The target was a DUF4878 domain-containing protein from Thermocrispum.

Target sequence: MAGIAGVLTACGAAEQPDGARTAADSGEAAAAADPVKQVQNKTVDSKQRDREKVVRVIDDFHRAVDRGDGKRACALLTSTLRDVYAMNPGASNCAEGVEYTHEQLNGAKMSALKVAPEDVRVKGREAIVSHKLIAKRNHTKASATDSYNLVRSGGTWKIDYVG

Starting minibinder sequence: MIEEIRRILKIIKKDDEKDEVDDEEAWRIEGLKKKAHFAIIDVIRAAMKDPQNKELLEKLRIIRKLLEGFRGQNFKYAAALIDYLLAKAEANS

A model of the two together, with the target as the first chain:
Amino acid sequence: MAGIAGVLTACGAAEQPDGARTAADSGEAAAAADPVKQVQNKTVDSKQRDREKVVRVIDDFHRAVDRGDGKRACALLTSTLRDVYAMNPGASNCAEGVEYTHEQLNGAKMSALKVAPEDVRVKGREAIVSHKLIAKRNHTKASATDSYNLVRSGGTWKIDYVG
Amino acid sequence: MIEEIRRILKIIKKDDEKDEVDDEEAWRIEGLKKKAHFAIIDVIRAAMKDPQNKELLEKLRIIRKLLEGFRGQNFKYAAALIDYLLAKAEANS
Repeated sequence: MAGIAGVLTACGAAEQPDGARTAADSGEAAAAADPVKQVQNKTVDSKQRDREKVVRVIDDFHRAVDRGDGKRACALLTSTLRDVYAMNPGASNCAEGVEYTHEQLNGAKMSALKVAPEDVRVKGREAIVSHKLIAKRNHTKASATDSYNLVRSGGTWKIDYVG
Repeated sequence: MIEEIRRILKIIKKDDEKDEVDDEEAWRIEGLKKKAHFAIIDVIRAAMKDPQNKELLEKLRIIRKLLEGFRGQNFKYAAALIDYLLAKAEANS
């Protein structure tokens, strides 16, 4: 028992109640070897990465609109939302529709509004950022902010609604 | 269609009076915003294809009144486009 069991332990995971078999059953390794914790950790990490990506997309969109860079802004939108921007007064396409939005800001900066991963809610391939959470973060009125809706396709998040 | 838009916009306005965010309600409210917006866009698209259609123009007038004082970037742009279509239709009548 002692010598043979020690050798088997050295060759793999220590035999614990549910298949822990190695020195990996030390504190750090045991957490990594627990299948339930691994699934939970991967799910939490994946949602956090999605939230961070969503924030970057919104920030990029704000900066593009602030600069009047319609082509860059439209690359961050779904085709459905691009079609809506293309309908803006005087616009022939999405980029011109975003340039109309830029002009309507009259020097105000969308990028002045901070969004954080904690403001993002993810449900599958969809995300929302409530204007109320943005307003709270920026110490401003909810009437001065817009919500964002985003969808993920092919690992890429796109904005499908702002309002 | 118009009555559903009216009902949805009323719900959104009432929610805007609340400071707290309930996650389940936030998902519901954002879905309603998109539904109302796309319904409005459908009327706008139809009017763009048939700019002198009196029934469509009357629908745009009703929607425009519902959007008075309403916030939200996409709703503001829809209102501006409705104003453009109504002004253009009057000039060409």

All structures and binding outcomes here were computational predictions, and none was measured.

The first round made the replacement Y77->W in the binder's helix 4, which was predicted to leave binding about unchanged. The tyrosine had rested against target Y85, N88 and T101, with a hydrogen bond to T101. The tryptophan instead lay against V84 and M87 and hydrogen-bonded to N88, apparently an even trade. The starting design remained the parent, the best design so far and the basis for the next replacement.

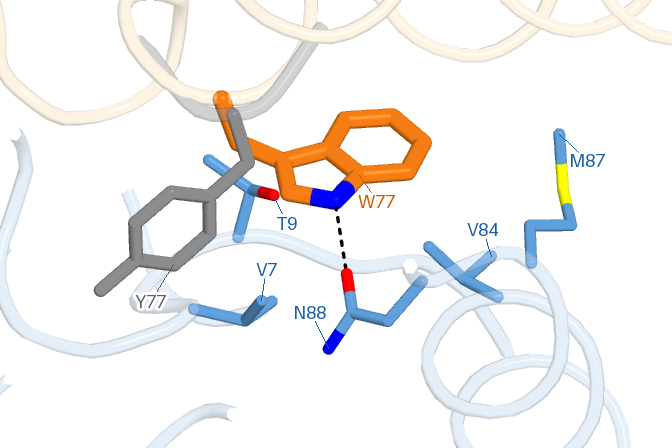
Y77->W near target V84, M87 and N88, with the old binder laid onto the new pose, the old side chain gray, the new one orange and target residues blue. Each close-up shows one of several predicted models, with close polar atoms joined by dashes; the text counts only contacts that most of the models share.

In round two, W27->L in helix 2 gave a design predicted to bind far worse than the parent. The broad tryptophan ring had covered target strand residues R121, V122, K123, E126, A127 and I128, whereas leucine reached only I128. Binder K34 also lost its contact with target N149. Hydrophobic character alone seemed insufficient for a patch this wide, and W27 stayed.

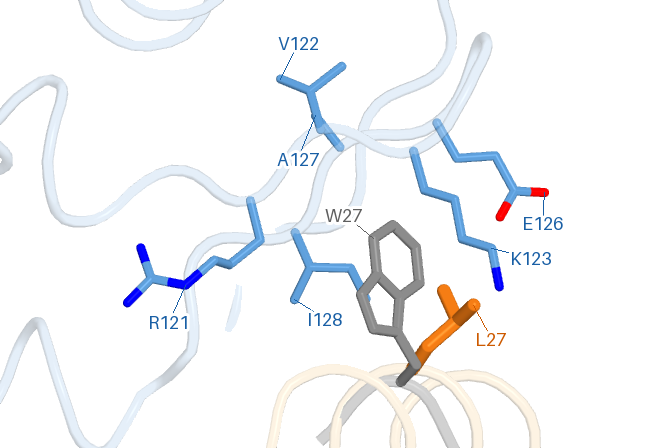
W27->L beside target R121 to K123 and E126 to I128.

With K34->Y introduced into helix 2 in round three, computed affinity held steady. The lysine had formed a salt bridge with target D160 while lying along N149 and Y161. Tyrosine let go of N149 but kept Y161, and both touched and hydrogen-bonded to D160. A neutral donor could apparently stand in for the charge, but with no advantage, it was not carried forward.

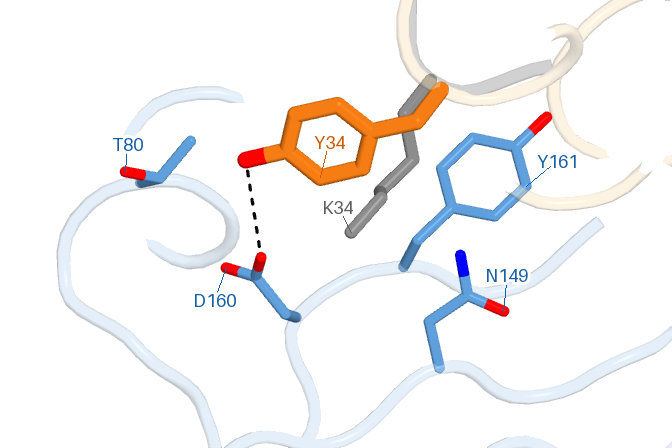
K34->Y with target T80, N149, D160 and Y161.

Round four brought A80->E in helix 4, and predicted binding stayed put. Alanine had only grazed target Y100, and the longer, charged glutamate did no more. It probably found neither a partner nor an obstacle at this edge of the interface. The parent kept its alanine.

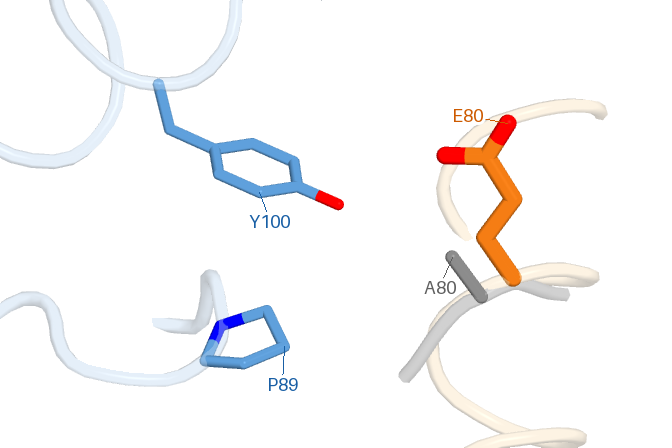
A80->E near target P89 and Y100.

The Q73->R variant of round five was, by prediction, probably as good a binder as the parent. In helix 4, glutamine had hydrogen-bonded to target Y85 and leaned on V162. Arginine exchanged those contacts for a salt bridge with D146, while the backbone hydrogen bond to that residue persisted. The gain and the losses seemed to cancel, and the parent stood.

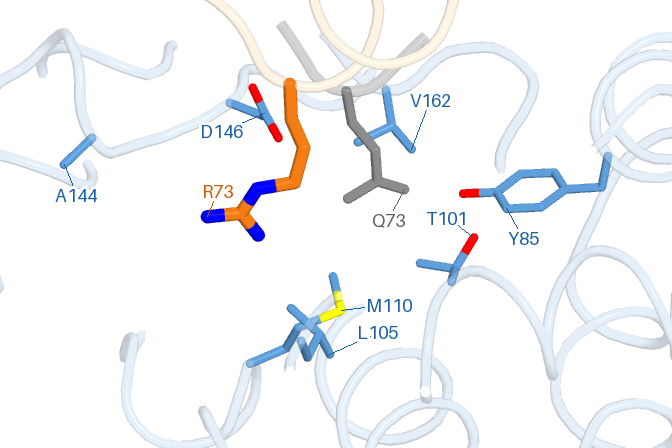
Q73->R among target residues including Y85, D146 and V162.

In round six, K33->R in helix 2 was predicted to make little difference to binding. Lysine had hydrogen-bonded to target S147 and the backbone of G163, while arginine bonded to H131 instead. Both lay against Y161, suggesting that either long, positive side chain could cover that ring and find a polar partner nearby. K33 was retained.

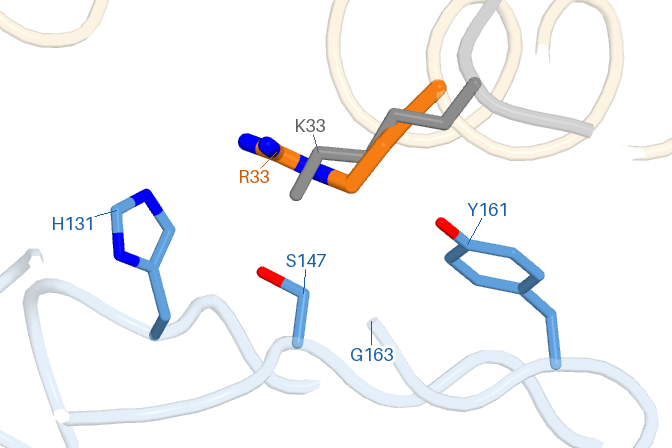
K33->R with target H131, S147, Y161 and G163.

Round seven's K18->R, in the loop after helix 1, bound about as well as the parent in the calculations. Before and after, the contact was a backbone hydrogen bond to target K132. Main-chain atoms are the same in lysine and arginine, which likely explained the indifference. The replacement was set aside.

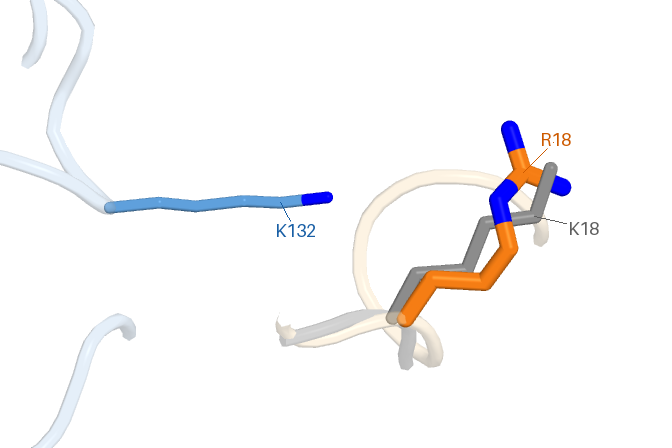
K18->R beside target K132.

With D16->F placed in helix 1 in round eight, predicted affinity fell. Aspartate had hydrogen-bonded to target H131, whereas phenylalanine only rested against it, and binder K33 lost its hydrogen bond to target S147. That second bond had disappeared harmlessly in round six, so it was unlikely to be the whole cause. A bulky nonpolar ring may have suited this polar spot poorly, and D16 stayed.

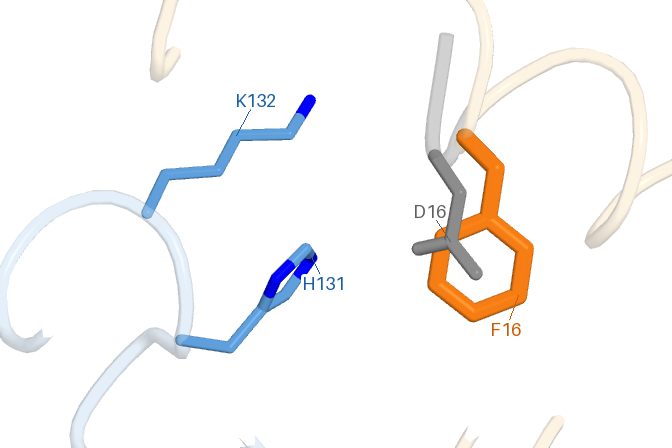
D16->F next to target H131 and K132.

When round nine made R71->G in the loop before helix 4, modelled binding stayed where it was. Arginine had lain against target S143, which glycine, having no side chain, scarcely reached. Meanwhile binder K33 gained a hydrogen bond to target H131. Either the arginine contact was worth little or the new bond made up for it. The parent was unchanged.

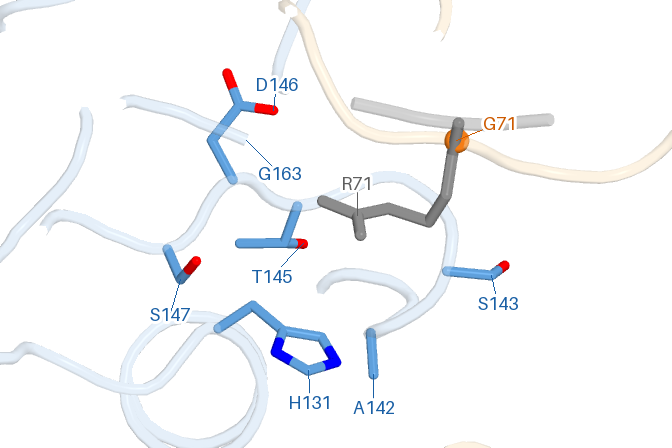
R71->G among target residues including H131, S143, T145 and D146.

Round ten's N74->L variant, altered in helix 4, was probably a stronger binder than the parent, according to the prediction. Asparagine had sat against target Y161 and V162, with a hydrogen bond between its backbone and that of V162. Leucine kept both neighbours and also reached V84 and Y85, although this model lacked the backbone bond and the contact between binder I41 and target V84. A site lined with valines and tyrosine rings plausibly preferred leucine to an amide, which is costly to strip of water. This variant became the parent.

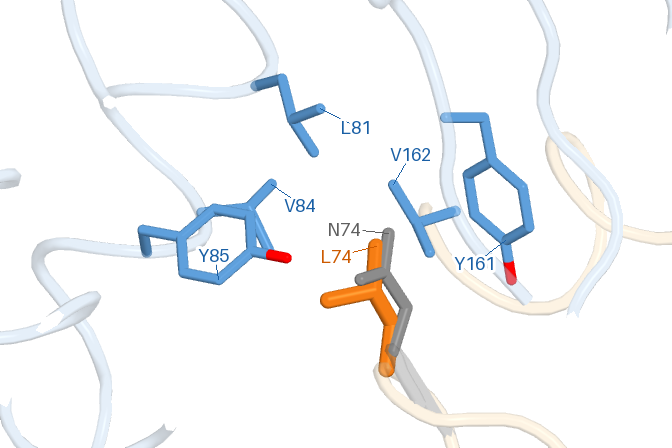
N74->L with target L81, V84, Y85, Y161 and V162.

In round eleven, Q73->F at the adjacent position was predicted to strengthen binding. Phenylalanine gave up glutamine's hydrogen bond to target Y85 and its contact with V162, settling against Y85 and T101 while keeping the backbone bond to D146. Elsewhere, binder F38 and I41 picked up target V84, and binder L74 reached target L81. Binder Y77 lost touch with target T101, and binder D16 lost its bond to target H131, suggesting that this bond was not essential.

Since arginine at position 73 had brought no gain, albeit in the earlier parent, the benefit probably came from ring packing and a snugger fit nearby. The design carrying both F73 and L74 became the parent.

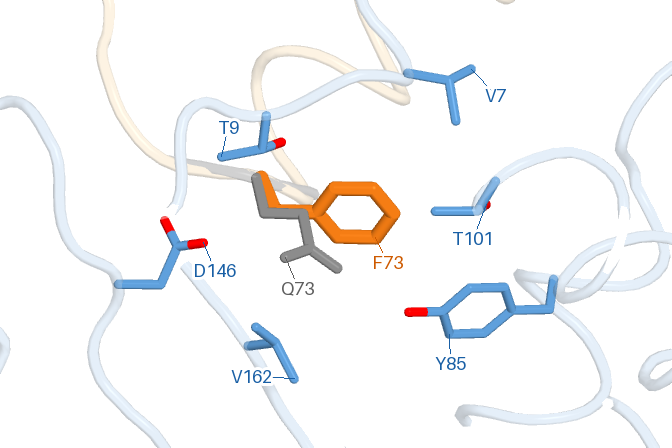
Q73->F near target Y85, T101, D146 and V162, with the old binder laid onto the new pose.

Against this new parent, round twelve's D15->G in helix 1 was computed to bind about equally well. Glycine lost aspartate's salt bridge with target K132 but preserved the backbone hydrogen bond to it, and binder E30 gained a backbone bond to target N149. Salt bridges often add little where water competes for the charges, which may have applied here. D15 was kept.

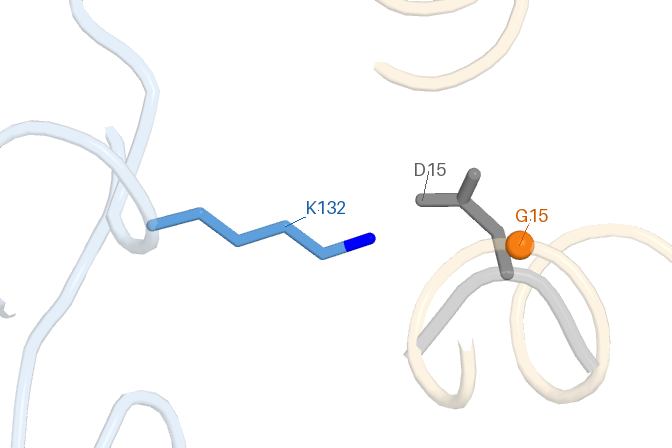
D15->G beside target K132.

With A26->S introduced into helix 2 in round thirteen, expected affinity remained level. Alanine and serine each just brushed target I128, and the added hydroxyl found no hydrogen-bonding partner on the target. So small a change at so marginal a contact presumably had little to act on, and it was not adopted.

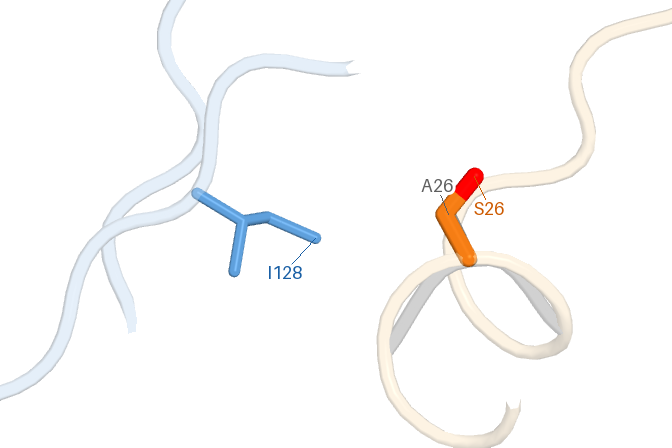
A26->S beside target I128.

Round fourteen tried Y77->F in helix 4, and predicted binding hardly moved. In this parent, the tyrosine lay against target V84 and N88 and made hydrogen bonds to the backbone of V84, Y85 and N88. Phenylalanine, lacking the hydroxyl, kept only the packing. Together with the tryptophan in round one, this suggested that the ring mattered more than any particular hydrogen bond. Y77 remained.

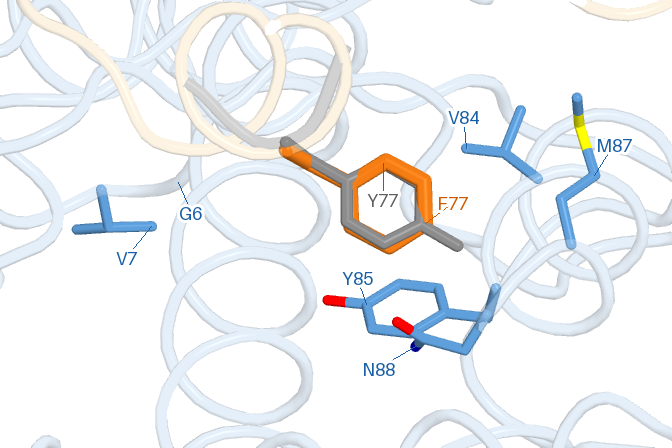
Y77->F near target V84, Y85, M87 and N88.

The A80->Q variant of round fifteen was probably the parent's equal in computed binding. Alanine at this helix 4 position now had no consistent contact with the target, and glutamine established none. As with glutamate earlier, a longer polar side chain seemed to have nothing to engage, so the parent carried on.

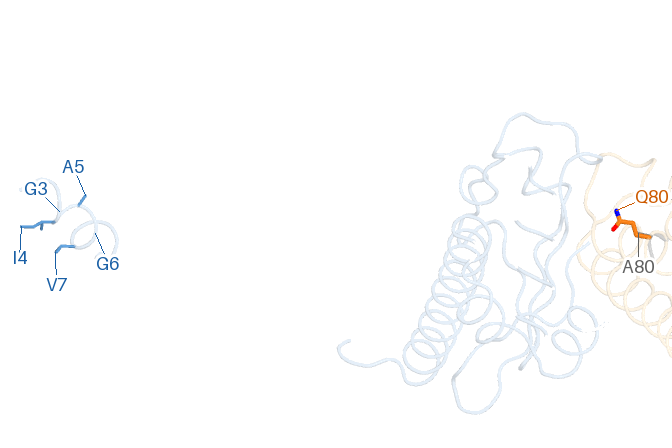
A80->Q with target residues G3 to V7.

In round sixteen, A80->F was predicted to leave binding essentially as it was. Unlike alanine, phenylalanine reached target Q104. Binder F73 also gained target H102, and binder Y77 gained packing with target Y85 and T101, but binder H37 lost target V84 and binder L81 lost target P89. The ring appeared to redistribute contacts without improving the overall fit, and it was not kept.

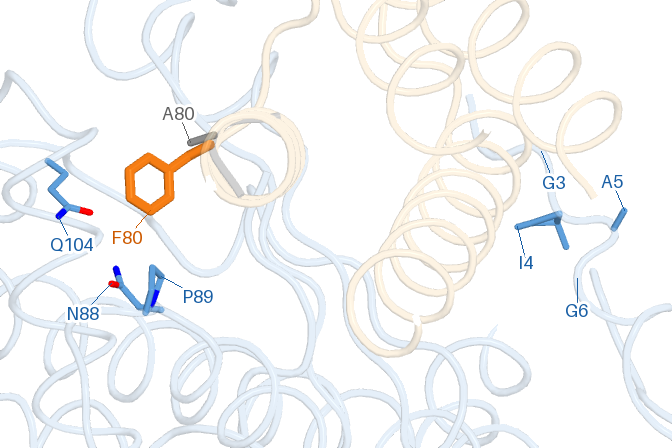
A80->F with target residues including N88, P89 and Q104.

The best design overall was therefore the one from round eleven, combining N74->L and Q73->F, and it was predicted to bind far better than the starting design.

Final sequence: MIEEIRRILKIIKKDDEKDEVDDEEAWRIEGLKKKAHFAIIDVIRAAMKDPQNKELLEKLRIIRKLLEGFRGFLFKYAAALIDYLLAKAEANS

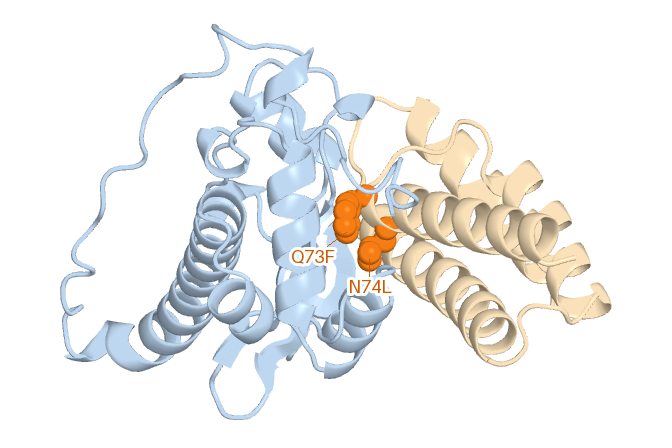
The whole final complex, with the target pale blue, the binder pale orange and the side chains from Q73->F and N74->L as orange spheres.

Taken together, the predictions favored large nonpolar side chains at two sites. One was binder W27, whose broad ring spread over target R121 to K123 and E126 to I128. The other was in helix 4, with an aromatic F73 against target Y85 and T101 and an aliphatic L74 against target L81, Y161 and V162, its backbone bond to V162 present again in the final model. Binder H37, F38, I41, I44, R45 and M48 covered the target helix bearing T80, V84 and M87, though no round tested their importance.

Around those sites, the predictions were permissive. They accepted tyrosine, phenylalanine or tryptophan at binder position 77, lysine or arginine at 33, and lysine or tyrosine at 34, and were indifferent to the replacements tried at 15, 18, 26, 71 and 80. They argued against shrinking W27 to leucine or putting phenylalanine in place of the small, polar D16. New polar contacts brought no net predicted gain, and what the models rewarded was swapping an amide for a hydrophobic side chain where the target offered nonpolar surface to meet it.